Mutating a minibinder against CheW

The target is the purine-binding chemotaxis protein CheW from Halobacteroidaceae.

Target sequence: MGTMNQFIVFKLASEEFGVEINKVQEILKPQPVTKLPQAAGFIEGITNLRGDIITIIDLRKRLDFPLNDQGEDRILVVKINDIDVGFVVDDASEVIRIEEEQIAAPKKGIAGIKTEYLEGIAKLKERLIIILDLDKILSTEDQIKIEEIAENHQ

Starting binder sequence: HLSPKEKKEDEKKMKVLRKEARASFKIADKLYKKFVKEKGGIVSKKEVSDKKEFFLELKESIENIGKLSLRDLKDLNIRLYIFIFRTEEALAQ

Here is the predicted structure of the unmutated complex.
Amino acid sequence: MGTMNQFIVFKLASEEFGVEINKVQEILKPQPVTKLPQAAGFIEGITNLRGDIITIIDLRKRLDFPLNDQGEDRILVVKINDIDVGFVVDDASEVIRIEEEQIAAPKKGIAGIKTEYLEGIAKLKERLIIILDLDKILSTEDQIKIEEIAENHQ
Amino acid sequence: HLSPKEKKEDEKKMKVLRKEARASFKIADKLYKKFVKEKGGIVSKKEVSDKKEFFLELKESIENIGKLSLRDLKDLNIRLYIFIFRTEEALAQ
Repeated sequence: MGTMNQFIVFKLASEEFGVEINKVQEILKPQPVTKLPQAAGFIEGITNLRGDIITIIDLRKRLDFPLNDQGEDRILVVKINDIDVGFVVDDASEVIRIEEEQIAAPKKGIAGIKTEYLEGIAKLKERLIIILDLDKILSTEDQIKIEEIAENHQ
Repeated sequence: HLSPKEKKEDEKKMKVLRKEARASFKIADKLYKKFVKEKGGIVSKKEVSDKKEFFLELKESIENIGKLSLRDLKDLNIRLYIFIFRTEEALAQ
């Protein structure tokens, strides 16, 4: 079994997205989040994962997707520049193998997402999967705020 | 709420996912034992504890696999892939 190029497929609204499995530390069901009233609107708050404080970001809010009330929400815990961040997504139900030749460079933003946030676009049979570059979704300013949140809640 | 047709389709998916989860767990079990043996005295106590907790959660899910819903089985398979990948990565360091 080859483990290279495995992707977790998740949804925001009706669109399918992918992230390389090597970026993902954990997947969580919805759980209580300690709200942070002074944080940016897309920062939901913090939660505890095995003793670690994890900042929770609503990816739908960060990328201007409508919120989904289907009850399938999941949290993808991702390491970004040595910071663990939890991203709330509408659904995450599948791991698939995507070969490099199935991934095309984005020519232009898709689904209202800036090209700089995209690693590529995968075309599989009847599916189009938008591969996100999660390292780019949080600006340097966002990362500084997240580090401060972690330091203040130790 | 599910039609008889939808129930049959879900049962087929669940059979496939159980087989995949059991196969993945065999791999995870071997990797975990290797991690403990080769890295248990080298990495931090927290890393050992975290890996153990994750592994035990997976093992419990496998032991109760017949009781898991279709959605629980999808979650389990994703978590098994993550565990395998993270543990292979730790062994390679």

All structures and binding changes here come from computational prediction, and none is measured.

1. Binder E53, in helix 2, rests against target R50. What verdict would you give E53Q for predicted binding? Favourable; binding goes up, and this variant becomes the parent. Q53 still lies against R50, and binder Y81 gains contact with target Q6. The mutation removes a charge while keeping the side chain's size, but the local contacts do not explain the gain.

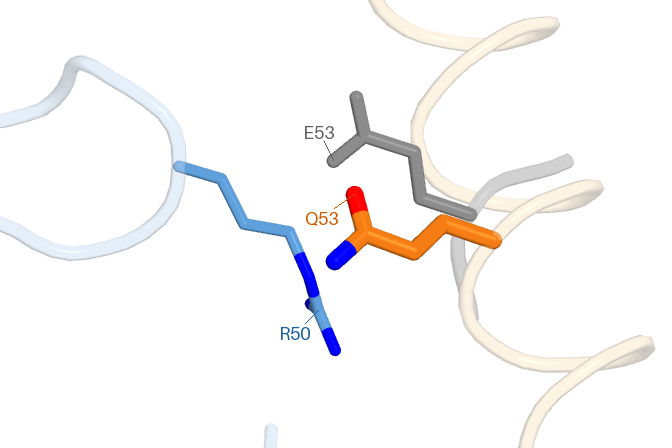
E53Q beside target R50, with the old side chain in gray, the new one in orange and the target's residues in blue. These views use one predicted model apiece and draw its polar contacts as dashes; the discussion ignores those that don't recur across predictions.

2. Binder K74, in helix 3, leans on target S93. Is the K74I variant predicted to hold the target more tightly? Seemingly not; its grip stays similar, and the parent is kept. I74 touches S93 as well, which suggests that this contact does not need lysine's charge.

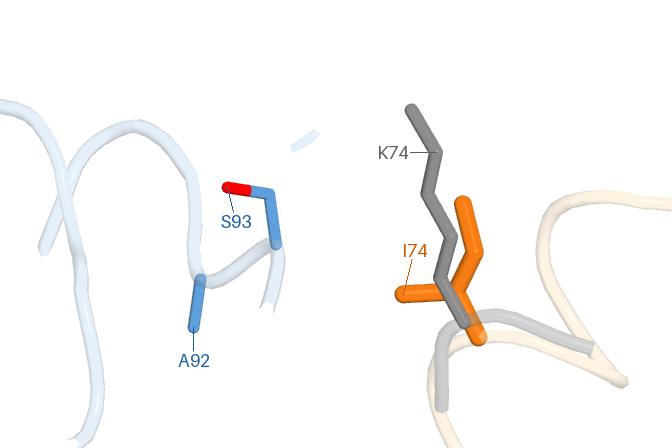
K74I with target A92 and S93.

3. K74F replaces the same lysine next to target S93. What is the predicted consequence for binding? Greatly reduced binding, so K74 stays. F74 still meets S93, but binder I78 loses contact with target E94. Since lysine and isoleucine both fit, the broad, rigid ring may be too bulky here and disturb the neighbouring turn of the helix.

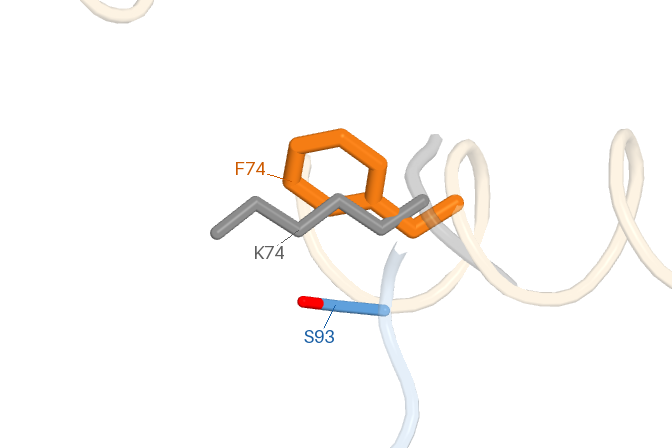
K74F with target S93.

4. Binder D72, in helix 3, forms a salt bridge with target K29. In what direction, if any, would D72Q move predicted binding? Sharply downward, and the mutation is dropped. Q72 finds no lasting partner. Among other shifts, target R50 pairs with binder D50 instead of E57, and binder F54 leaves target E26. A neutral amide cannot replace the charge pair with K29, which probably helps position the binder.

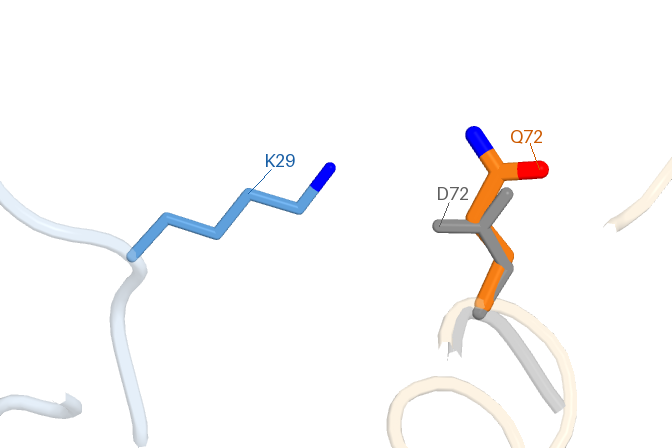
D72Q with target K29.

5. Binder I78, in helix 3, nestles among target strand residues I8, I27, S93, E94 and V95. Does I78S weaken or strengthen predicted binding? It weakens it greatly, and I78 is retained. S78 hydrogen-bonds to the backbone of S93 and E94 but gives up the contacts with I8, I27 and V95. Binder R71 also loses its salt bridge to target E72. The new hydrogen bonds seem a poor exchange for covering a hydrophobic patch.

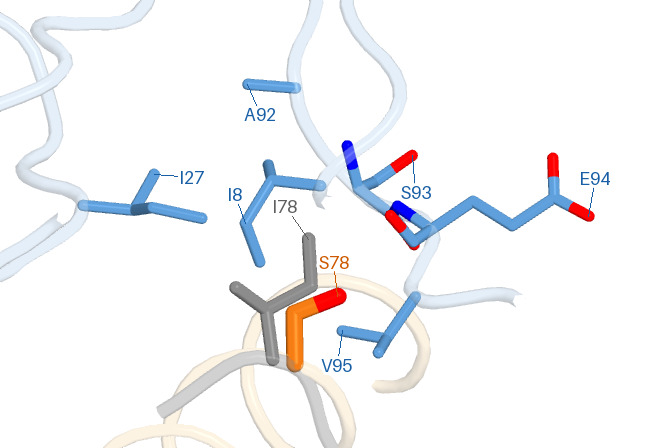
I78S with target I8, I27, A92, S93, E94 and V95.

6. The binder's own I27, in helix 1, only grazes target M1. How would you judge I27S for predicted binding? Strongly unfavourable; binding falls, and the parent stands. S27 makes no persistent contact with the target. So faint an interaction hardly explains the loss, and the isoleucine may instead support the binder's helical bundle.

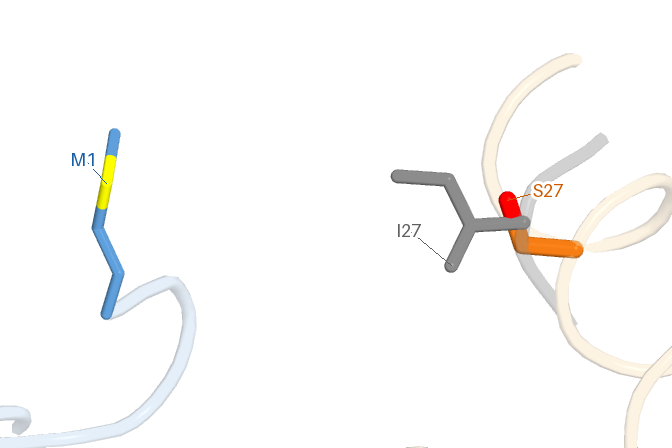
Binder I27S with target M1.

7. Binder F85, in helix 3, lies against target I21 and N22. Is the F85I variant expected to grip the target more tightly? Seemingly not; its grip loosens considerably, and it is set aside. I85 keeps I21 but no longer reaches N22, while binder Y81 parts from target Q6 and binder R71 stops resting on target R74. A branched, nonpolar side chain may be a poor match for this partly polar spot.

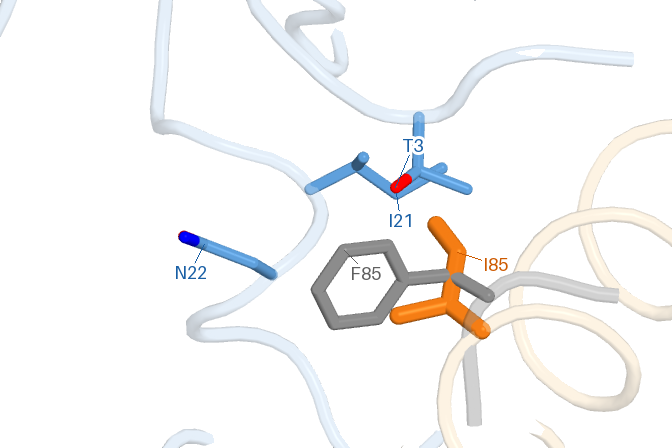
F85I with target T3, I21 and N22.

8. I78L alters the binder isoleucine that sits among target I8, I27, S93, E94 and V95. What follows for predicted binding? Much reduced binding, so the parent is unchanged. L78 retains I27, S93 and V95 but misses I8 and E94. Further along the helix, binder R79, I82 and R86 lose contact with target I27, I21 and Q25, respectively. Leucine is as large as isoleucine but branches differently, so this site appears to need a particular shape as well as hydrophobicity.

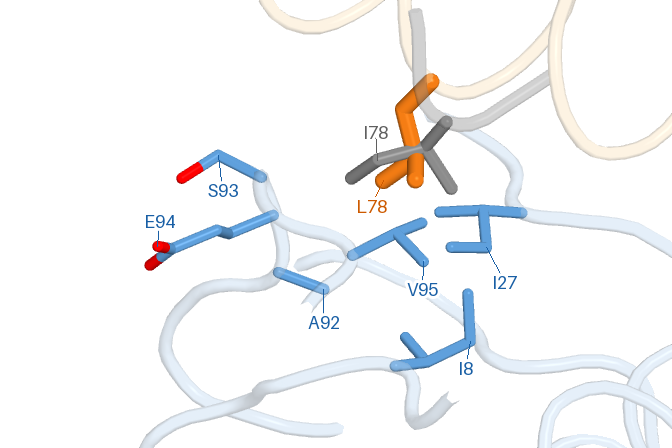
I78L with target I8, I27, A92, S93, E94 and V95.

9. Binder E57, in helix 2, makes a salt bridge with target R50. Which way, if any, would E57D shift predicted binding? Steeply downward, and E57 is kept. D57 has no stable target contact, and R50 pairs with binder D50. Target E26 loses both its contact with binder F54 and its salt bridge with binder R79. Aspartate probably falls short of R50, and in this parent the rearrangement that follows appears costly.

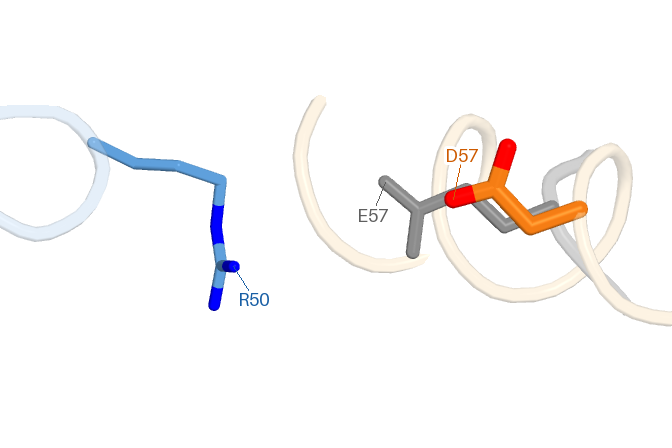
E57D with target R50.

10. Binder Y81, in helix 3, touches target Q6 and V95. Does Y81V strengthen or weaken binding in the prediction? It weakens it, and the tyrosine stays. V81 keeps V95 and picks up I21 but loses Q6. The smaller side chain probably covers this strand surface less well than the aromatic ring does.

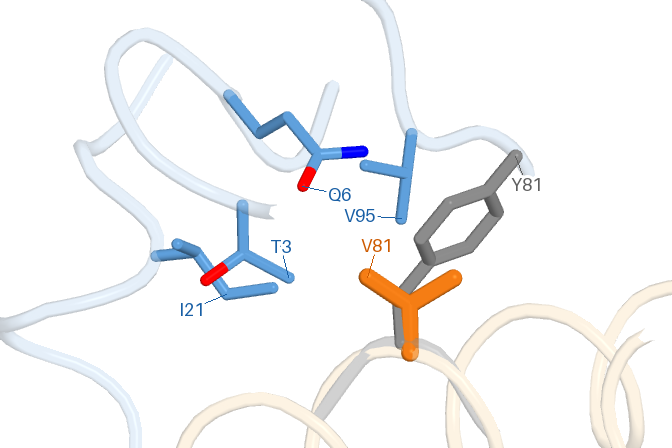
Y81V with target T3, Q6, I21 and V95.

11. F85N replaces the binder ring that rests on target I21 and N22. What is your verdict on its predicted binding? Favourable; binding rises, and E53Q+F85N becomes the parent. N85 keeps both contacts and also lies against target T3, forming a hydrogen bond with it. Unlike isoleucine, the amide seems able to satisfy a polar neighbour while still reaching N22. Binder Y81 loses target Q6 despite the gain, so that contact appears dispensable.

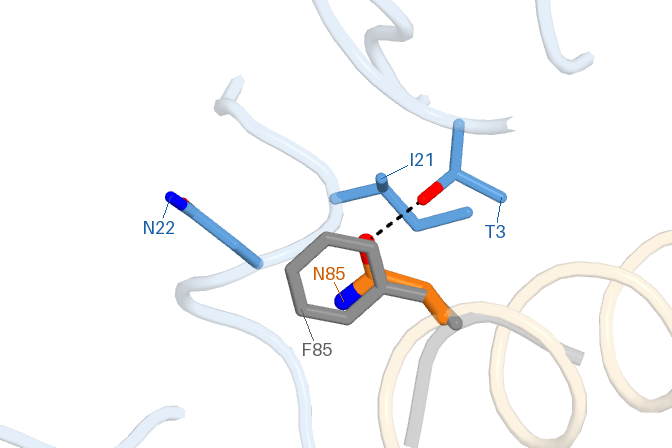
F85N with target T3, I21 and N22.

12. Binder Q53 lies against target R50, and Q53E restores the starting residue. Is this variant predicted to hold on more tightly? Seemingly not; its grip is much the same, and Q53 remains. E53 makes the same contact with R50. With N85 present, the earlier advantage of glutamine is no longer evident, and the contacts do not show why.

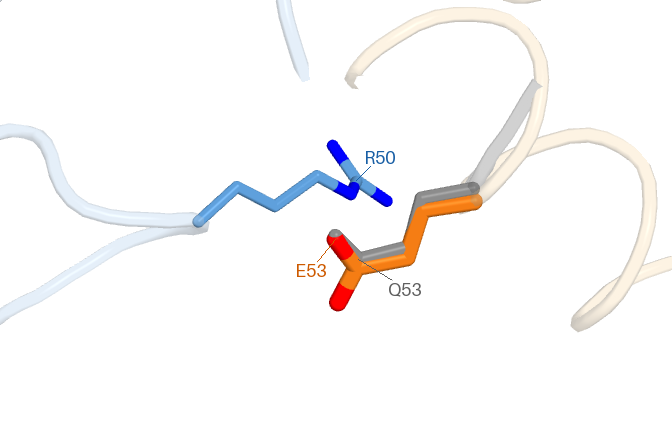
Q53E with target R50.

13. Binder E89, near the end of helix 3, just brushes target N22. How would you summarise the predicted effect of E89F? Essentially unaltered binding, and the parent is kept. F89 settles on no target residue. The position probably lies too far toward the rim for a ring to bury useful surface.

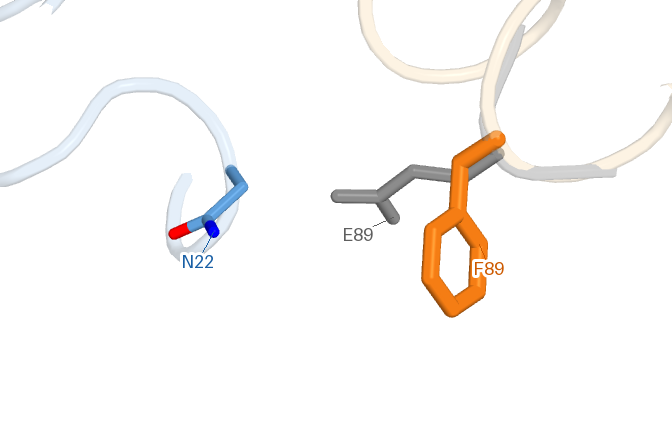
E89F with target N22.

14. Binder R71, in helix 3, forms salt bridges with target E72 and D91, hydrogen-bonds to the backbone of A92 and lies against the like-charged R74. In what direction, if any, would R71K move predicted binding? In neither; it stays about level, and R71 is retained. K71 keeps these interactions except the bridge to E72, and binder I78 gains contact with target A92. The E72 bridge seems to contribute little overall.

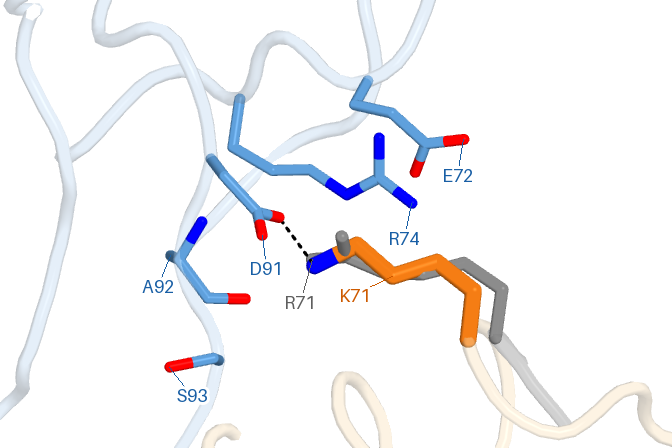
R71K with target E72, R74, D91, A92 and S93.

15. E89M changes the binder glutamate that skims target N22. Does it weaken or strengthen predicted binding? Neither; binding is steady, and the parent stands. The flexible M89 does settle against N22, but an added contact at this polar rim is apparently worth little.

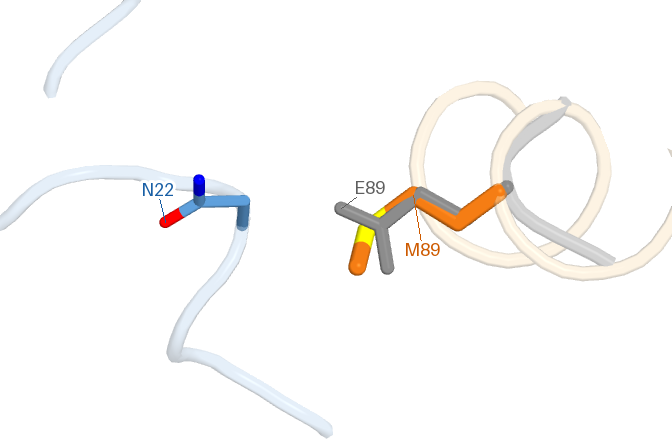
E89M with target N22.

16. R71N replaces the binder arginine that engages target E72, R74, D91 and A92. What verdict does it earn for predicted binding? Neutral; binding is roughly flat, and the arginine stays. N71 keeps only a hydrogen bond to E72, while binder I78 again gains target A92. Losing the salt bridges may be offset by removing the repulsion from target R74. Together with the lysine result, this suggests that a richly connected residue can still be replaceable.

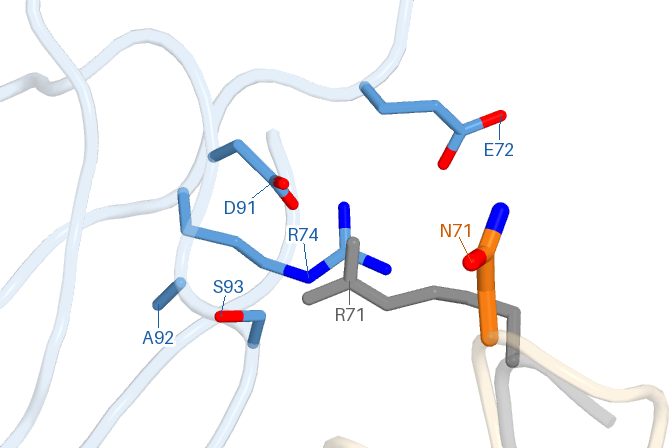
R71N with target E72, R74, D91, A92 and S93.

17. In the parent carrying N85, binder E57 bridges to target R50 and sits near the like-charged E26. Is E57D predicted to tighten the hold on the target here? Seemingly not; the grip stays similar, and the parent is kept. D57 again lacks a lasting contact, and R50 pairs with binder D50. Binder Q53 and F54 leave R50, F54 also leaves target E26, and binder Y81 regains target Q6. Unlike in step 9, the salt bridge from binder R79 to E26 survives, which may be why the shorter acid is tolerated.

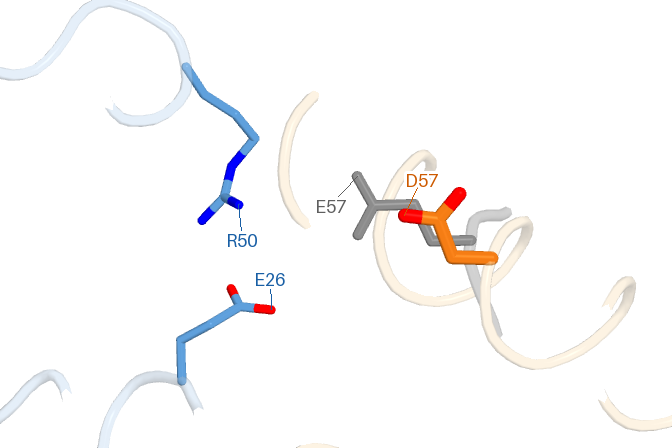
E57D with target E26 and R50.

The best design is E53Q+F85N, which has a confidently modelled interface and is predicted to bind far better than the starting binder.

Final binder sequence: HLSPKEKKEDEKKMKVLRKEARASFKIADKLYKKFVKEKGGIVSKKEVSDKKQFFLELKESIENIGKLSLRDLKDLNIRLYIFINRTEEALAQ

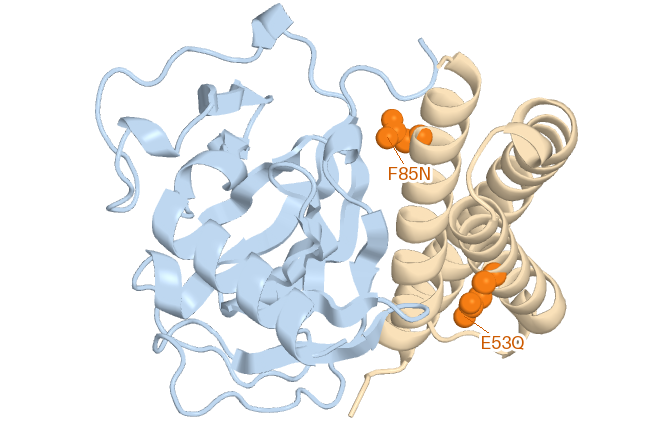
The whole final complex, with the target in pale blue, the binder in pale orange and the side chains that differ from the start as orange spheres.

The predictions favour a binder whose helix 3 covers the hydrophobic patch around target I8, I27 and V95. Binder position 78 wants isoleucine, with both serine and leucine faring much worse, and position 81 prefers tyrosine to valine. Binder I82 also sits in this patch, though it is untested. At position 85, asparagine is favoured, probably because it hydrogen-bonds to target T3 while staying against I21 and N22.

Around this core, the predictions favour an acid at binder position 72 facing target K29. Glutamate is the safer choice at 57, opposite target R50, although its importance depends on the parent. The salt bridges from binder K46, D75 and R79 to target D52, R74 and E26 persist in the final model but are also untested. Binder positions 71 and 89 tolerate the substitutions tried, and 53 accepts glutamine or glutamate once N85 is present. The predictions argue against phenylalanine at binder position 74, isoleucine at 85 and serine at 27, even though that last position is hardly part of the interface.